# Side-chain swaps in a minibinder against a Streptomyces membrane dipeptidase

Target, a Streptomyces membrane dipeptidase (possibly a single domain of it): VARRLAGASKAPVIISNTAAAALNPHPGNVPDEVLVALREANGLAMVTFDTARTGDSLHAVADHLDHVRAVAGPECVGLGAAFGAEPPGSRPTGLTDASGYPRLIAELLDRGWPESDLALLTWGNALRVVRDAEFTARRRSSPAGA

Starting binder, 73 residues: MSELSEAAEKLAEGAEEFQESPGKKGRRRAFAKLISAAFGLYQEGMESTDDPEEREELMELLEEAQDFIRRRS

Here is the predicted structure of the unmutated complex.
């Protein structure tokens, strides 16, 4: 009887409400070593719109997104901000409401982000992680652990 | 529900504008509008929808938008 190695899907690794420690050594920000690990695990680092994490400008947020994309890869970077979900005073200048999204997108286009990477950034990577989590949950509810 | 319907209409408007934009400047503006509408729909829908069928329909719509952009990138 042939035994198969247990190839269980791991739960997706998500770090939300974060930014790049290499640019700003905030205790909640992720060091490059963690970003590399996320890349290897097909995880997600979700950069937040929080001045304490990134600095107080749209350009500072774009700097952090550039860094995370470069280290973790374009499939492992996301946006963690939900307008209306965070205190209004914590958001960088230019990103206090939804009118800031087109300006951030334009800035990233100017920096050379492909359009497909911007769709991944804003929802595509997050949906992948949601789909992965749904798959993992179905495996956990089956009697595979026997 | 009507908020999700309004967001879906804005997404459809943005996709149409992006597909029909004739110049690089117009395309860039339409793209930013499309992405912003889709991101808004994602945030609102994923946070507020508890109905599994509505959630699945939302996810499929957003995955279709992702594929639409990929094909036109």
């Amino acid at each position: 009887v042939a035994r198969r190695l247990a190839g269980a899907s791991k739960a997706p690794v998500i770090i939300s409400n974060t930014a790049a420690a290499a640019l700003n050594p905030h205790p909640g920000n992720v060091p490059d070593e963690v970003l590399v690990a996320l890349r290897e695990a097909n995880g997600l680092a979700m950069v937040t719109f929080d001045t304490a994490r990134t600095g107080d400008s749209l350009h500072a947020v774009a700097d952090h997104l550039d860094h995370v994309r470069a280290v973790a890869g374009p499939e492992c970077v996301g946006l963690g901000a939900a307008f209306g979900a965070e205190p209004p005073g914590s958001r960088p200048t230019g990103l206090t409401d939804a009118s800031g999204y087109p300006r951030l997108i334009a800035e990233l286009l100017d920096r050379g982000w492909p359009e497909s990477d911007l769709a991944l950034l804003t929802w595509g990577n997050a949906l992948r992680v949601v789909r992965d989590a749904e798959f993992t949950a179905r495996r956990r509810s089956s009697p595979a652990g026997a | 529900m009507s908020e999700l319907s309004e967001a879906a209409e804005k997404l459809a408007e943005g996709a149409e504008e992006f597909q029909e934009s004739p110049g690089k400047k117009g395309r860039r503006r339409a793209f930013a509008k499309l992405i912003s509408a889709a991101f808004g729909l994602y945030q609102e829908g994923m946070e507020s929808t508890d109905d599994p069928e509505e959630r699945e329909e939302l996810m499929e719509l957003l995955e279709e938008a992702q594929d639409f952009i990929r094909r036109r990138s």

The site was a mostly helical face of the target. Its hydrophobic surface included Tyr101, Pro102, Ile105, Leu109, Leu118, Trp123 and Leu127, accompanied by the charged Asp110, Glu115, Arg131 and Glu134. The starting binder met it with helices 2 and 3.

All structures and binding outcomes here were computed, and none was measured in an experiment. In each round a script made one swap in the best design so far, called the template.

## Round 1: I35A

Binder Ile35, in helix 2, lay against target Ile105, Ala119, Thr122 and Trp123. With I35A in place, the binder appeared to match the template in predicted binding.

Alanine reached only target Ile105, which suggested that the rest of the isoleucine's packing brought little net benefit. The template kept Ile35.

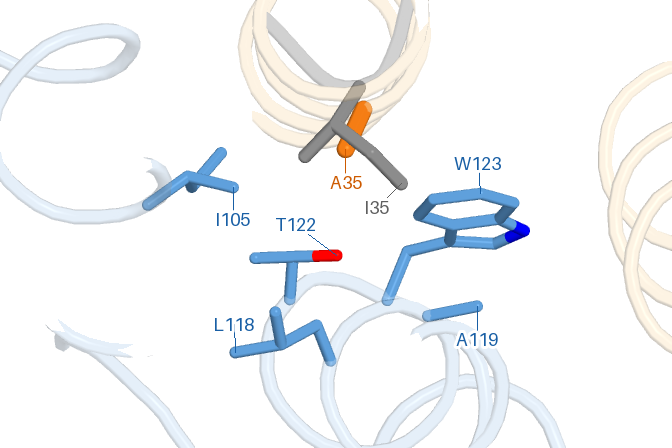
I35A with target Ile105, Leu118, Ala119, Thr122 and Trp123, showing the old side chain in gray, the new one in orange and target residues in blue. Dashes in these pictures mark polar contacts in a single prediction; the text counts only contacts that most of the models share.

## Round 2: F18W

Binder Phe18, in helix 1, only grazed target Glu115. Benchmarked against the template, the F18W variant ranked higher for predicted binding.

Trp18 rested against Glu115 and hydrogen-bonded to it, while binder Met46 gained contact with target Leu127. Tryptophan has a longer reach than phenylalanine and a ring NH that can donate to a carboxylate, which probably explained the gain. F18W was carried forward.

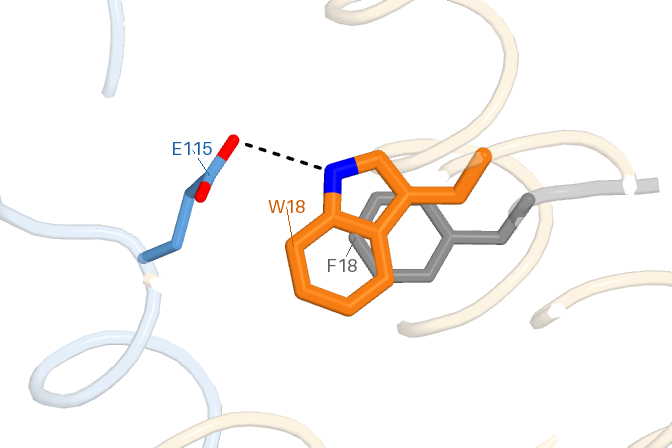
F18W beside target Glu115.

## Round 3: F31W

Binder Phe31, in helix 2, sat among target Ile105, Leu109, Glu115 and Leu118. F31W was flagged for a large drop in predicted affinity.

Trp31 touched and hydrogen-bonded to Glu115 but left the aliphatic residues, and binder Trp18 lost its own hold on Glu115. Small packing gains at binder Ala32 and Ile35 did not compensate. The larger ring probably fitted this hydrophobic patch poorly and competed with Trp18 for a partner. Phe31 stayed.

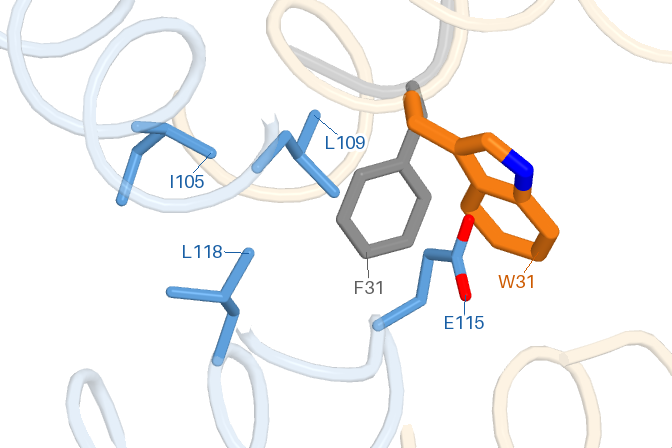
F31W among target Ile105, Leu109, Glu115 and Leu118.

## Round 4: I35A

In the template that now carried Trp18, binder Ile35 still touched target Ile105, Ala119, Thr122 and Trp123. When I35A was introduced here, the computed verdict for binding was improvement.

Ala35 again kept only target Ile105, so the contacts did not explain the gain. The same swap had been neutral alongside Phe18, suggesting that its effect depended on the rest of the binder. I35A joined F18W in the template.

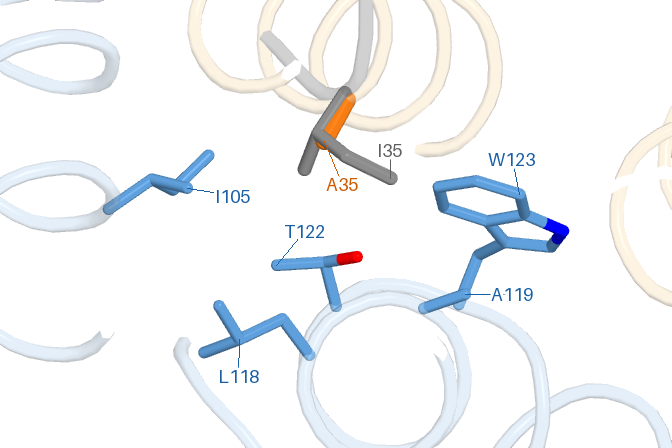
I35A with target Ile105, Leu118, Ala119, Thr122 and Trp123.

## Round 5: Q66D

Binder Gln66, in helix 3, leaned on target Ala119 and Leu120. The Q66D swap severely compromised predicted affinity for the target.

Asp66 touched target Trp123 instead, and binder Met46 lost target Leu127. Aspartate is shorter than glutamine and charged, so it probably gave up useful packing while placing a carboxylate against a nonpolar surface. Gln66 was retained.

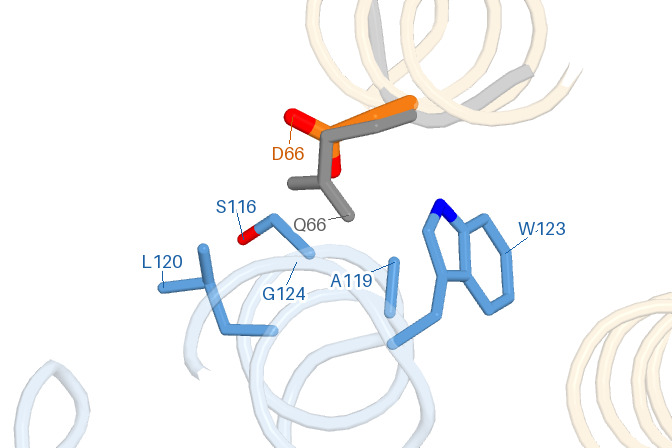
Q66D near target Ala119, Leu120 and Trp123.

## Round 6: F39H

Binder Phe39, in helix 2, nestled among target Phe49, Leu79, Tyr101 and Thr122. With F39H in place, the binder was predicted to underperform the template.

His39 lost Phe49, kept the others and hydrogen-bonded to the backbone of target Thr122. Binder Arg28 and Gln66 also gained hydrogen bonds to the target backbone, while binder Met46 and Ile69 lost some packing. Hydrophobic coverage seemed to be worth more here than the added polar bonds, and Phe39 stayed.

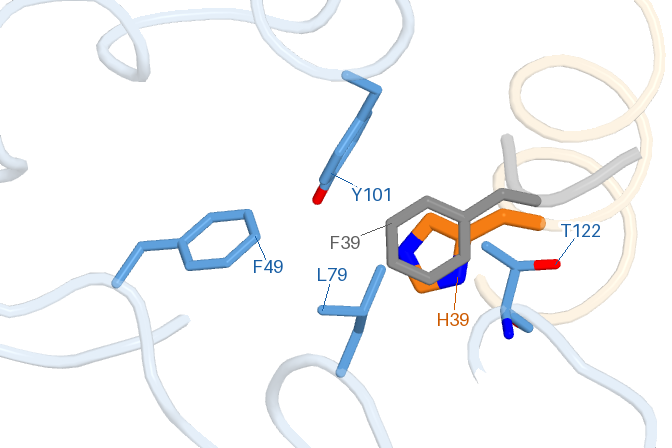
F39H among target Phe49, Leu79, Tyr101 and Thr122.

## Round 7: L62K

Binder Leu62, in helix 3, covered target Trp123 and Leu127, and its backbone hydrogen-bonded to Trp123. Set against the template, the L62K variant ranked far lower for predicted binding.

The binder could not be placed reliably on the target, leaving no new contacts to interpret. Lysine plausibly lost leucine's close fit and added the cost of burying a charge. The swap was discarded.

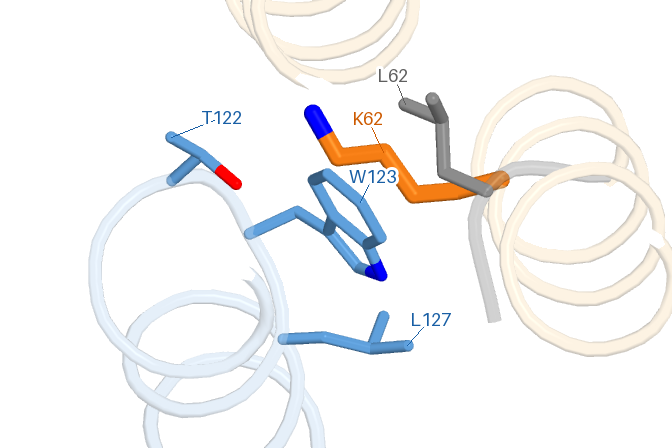
L62K with target Thr122, Trp123 and Leu127.

## Round 8: R28Q

Binder Arg28, in helix 2, lay along target Ala106 and Leu109 and formed a salt bridge with target Asp110. Predicted affinity for R28Q came back essentially flat.

Gln28 kept only the Leu109 contact. The salt bridge apparently added little, as often happens when water competes for both charges. The template kept Arg28.

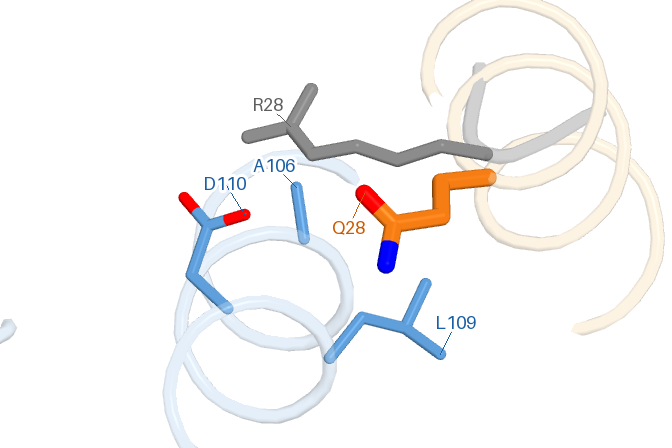
R28Q beside target Ala106, Leu109 and Asp110.

## Round 9: F31S

The ring of binder Phe31 occupied the patch formed by target Ile105, Leu109, Glu115 and Leu118. Once F31S was introduced, the computed verdict for binding was severe impairment.

No trustworthy bound arrangement emerged. Serine is small and polar and probably left the patch uncovered. Taken with F31W, this pointed to a need for a hydrophobic side chain of about phenylalanine's size and shape. Phe31 remained.

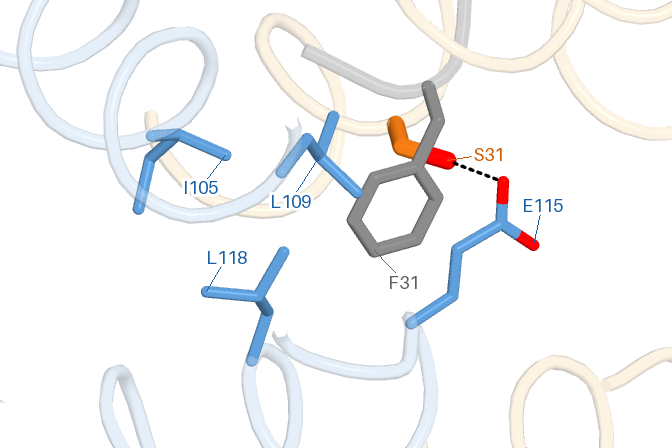
F31S among target Ile105, Leu109, Glu115 and Leu118.

## Round 10: S36N

Binder Ser36, in helix 2, sat against target Tyr101 and Pro102. The S36N swap weakened modelled affinity for the target.

Asn36 touched only Pro102. Binder Gln43 lost its hydrogen bond to target Tyr101, and binder Met46 and Leu62 came away from target Leu127. New contacts elsewhere, including a salt bridge from binder Arg55 to target Glu134, did not make up the difference. The bulkier side chain may have shifted how the helices sat. Ser36 was kept.

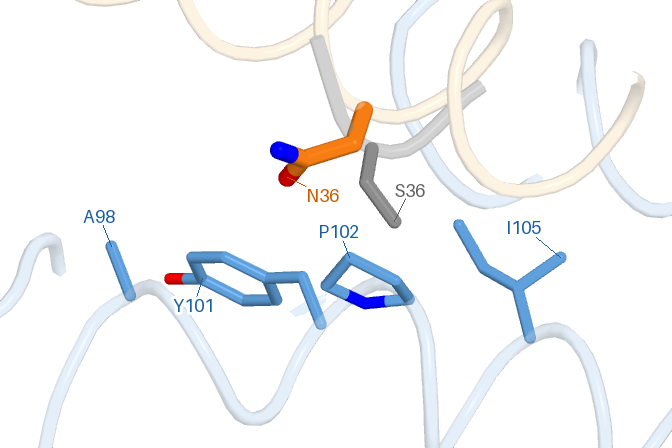
S36N near target Ala98, Tyr101, Pro102 and Ile105.

## Round 11: L62I

Binder Leu62 met target Trp123 and Leu127, with its backbone hydrogen-bonded to the former. With L62I in place, the binder fell far short of the template in predicted binding.

As with lysine, the modelled complex was too uncertain to read. Isoleucine matches leucine in size and is also hydrophobic, but branches closer to the backbone and suits helices less well. Shape therefore seemed to matter here beyond hydrophobicity alone. Leu62 stayed.

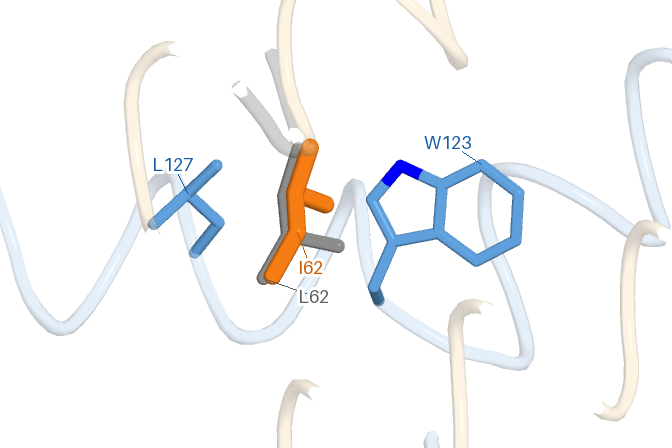
L62I beside target Trp123 and Leu127.

## Round 12: M46Y

Binder Met46, in helix 2, reached target Leu127 and Val130. Compared with the template, the M46Y variant ranked much lower for computed binding.

Tyr46 left both for target Phe83. Binder Glu47 gained a hydrogen bond to the backbone of target Gly84, while binder Ser73 lost its bond to target Ser116. The rigid ring probably could not settle where flexible methionine had fitted. The swap was dropped.

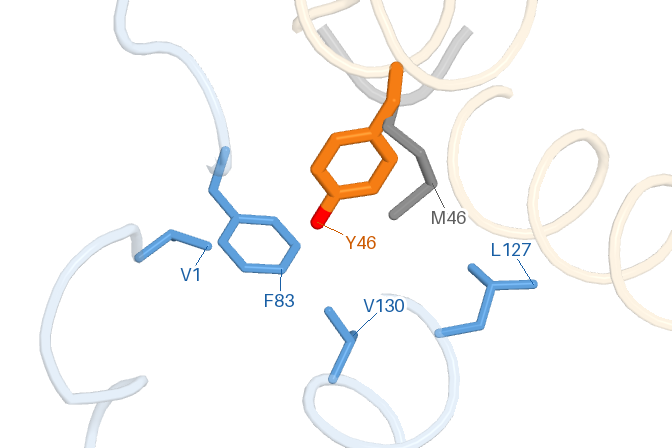
M46Y with target Phe83, Leu127 and Val130.

## Round 13: E63A

Binder Glu63, in helix 3, formed a salt bridge with target Arg131. E63A registered a fall in predicted affinity.

Ala63 lost the bridge and merely brushed target Leu127. Binder Met46 and Leu62 also let go of Leu127, and binder Ser73 of target Ser116. The charge pair may have helped to seat helix 3 over the hydrophobic surface. Glu63 was retained.

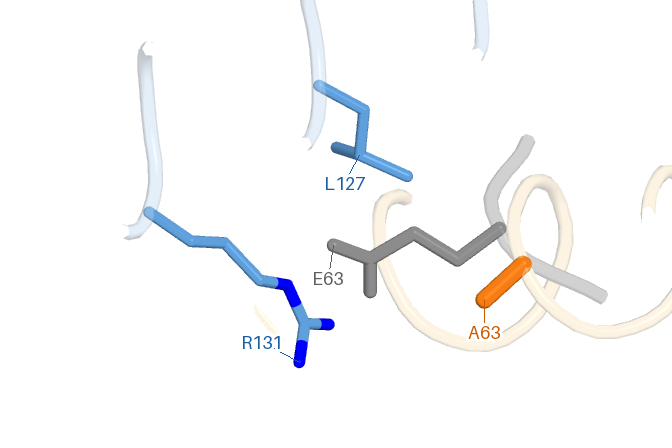
E63A near target Leu127 and Arg131.

## Round 14: A32K

Binder Ala32, in helix 2, was tucked against target Pro102 and Ile105. When A32K was introduced, the modelled verdict for binding was impairment.

Lys32 traded those neighbours for target Ala106, whose backbone also gained a hydrogen bond from binder Arg28. Binder Met46 and Ser73 lost target Leu127 and Ser116, respectively. A long, charged side chain probably suited this close approach less well than a methyl group. Ala32 stayed.

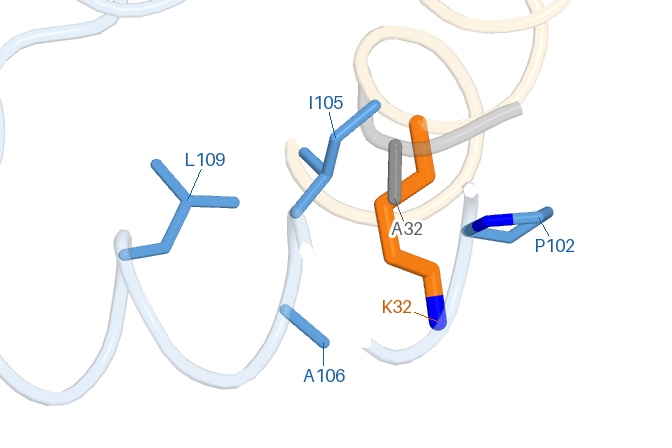
A32K with target Pro102, Ile105, Ala106 and Leu109.

## Round 15: S73D

Ser73, the binder's last residue, lay in a loop and hydrogen-bonded to the backbone of target Ser116. The S73D swap sharply reduced predicted affinity.

Asp73 touched Ser116 and made a hydrogen bond to it, but brought a negative charge close to target Glu115. Repulsion was the likely cause of the drop. Binder Met46 also lost target Leu127, though that happened in too many variants to be a specific explanation. Ser73 was kept.

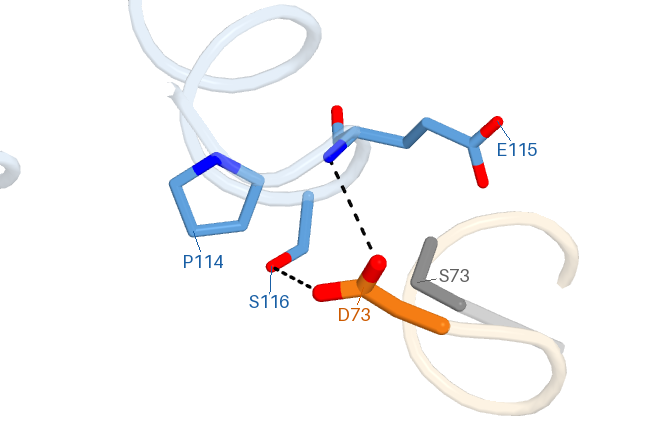
S73D beside target Pro114, Glu115 and Ser116.

## Round 16: E56L

Binder Glu56, in helix 3, formed a salt bridge with target Arg131 while lying near the like-charged target Glu134. With E56L in place, the binder was expected to bind less well than the template.

Leu56 made only glancing contact with Arg131, and binder Met46 and Leu62 lost target Leu127. The attraction to Arg131 had apparently outweighed any repulsion from Glu134. Glu56 remained.

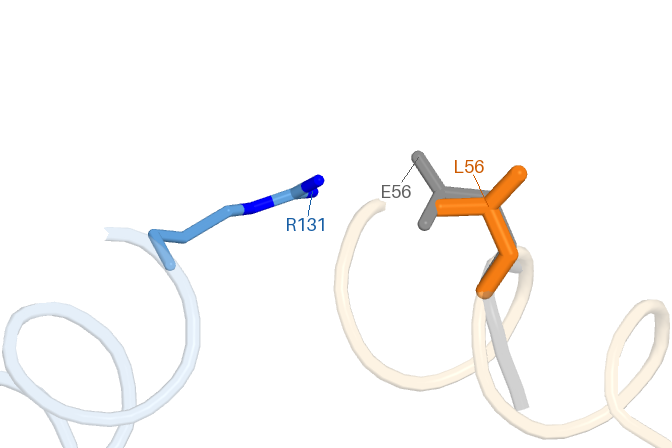
E56L beside target Arg131.

## Round 17: E60R

Binder Glu60, in helix 3, scarcely reached target Arg131. Benchmarked against the template, the E60R variant ranked about equally for predicted binding.

Arg60 was just as marginal a neighbour of Arg131. This position probably lay too far out for even a charge reversal to matter, and the template was unchanged.

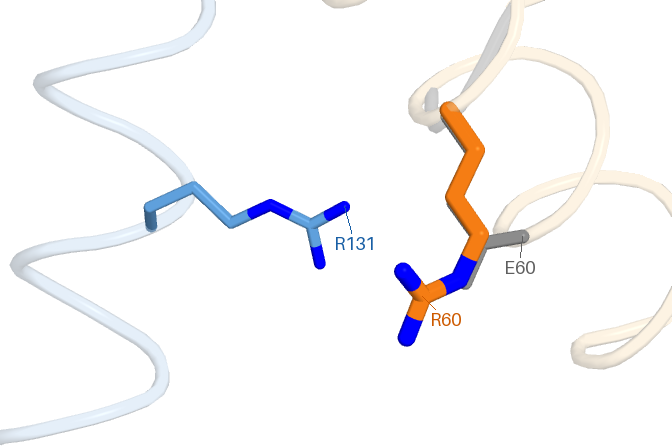
E60R near target Arg131.

## Final design: F18W/I35A

The best design carried F18W/I35A. It ranked far above the starting binder for predicted binding, and its interface was modelled with confidence.

Final binder: MSELSEAAEKLAEGAEEWQESPGKKGRRRAFAKLASAAFGLYQEGMESTDDPEEREELMELLEEAQDFIRRRS

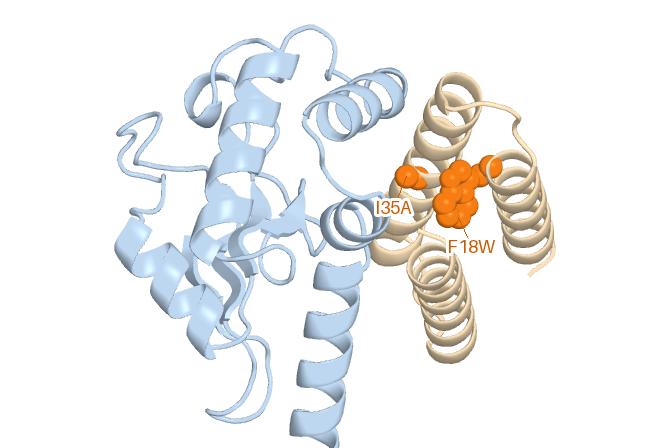
The final complex, with the target in pale blue, the binder in pale orange and the F18W/I35A side chains as orange spheres.

## What the target wanted from a binder

The predictions favored closely fitted hydrophobic side chains at the heart of the interface. Binder Phe31 covered target Ile105, Leu109 and Leu118, and binder Phe39 met target Phe49, Leu79 and Tyr101. Binder Met46 and Leu62 shared the surface formed by target Trp123, Leu127 and Val130. Small residues were preferred at binder positions 32 and 36, and at 35 once Trp18 was present.

Among polar contacts, the predictions favored binder Trp18 as a hydrogen-bond donor to target Glu115, and acidic residues at binder positions 56 and 63 facing target Arg131. Neutral Gln66 and Ser73 served the binder far better than aspartate. Binder positions 28 and 60 tolerated the swaps tried.

The changes to avoid, by these predictions, were polar or charged residues at the binder's hydrophobic anchors, added bulk opposite target Pro102, and negative charge near target Glu115. Even the conservative-looking F31W and L62I were costly, and new hydrogen bonds did not repay lost hydrophobic packing at binder positions 31, 39 or 46.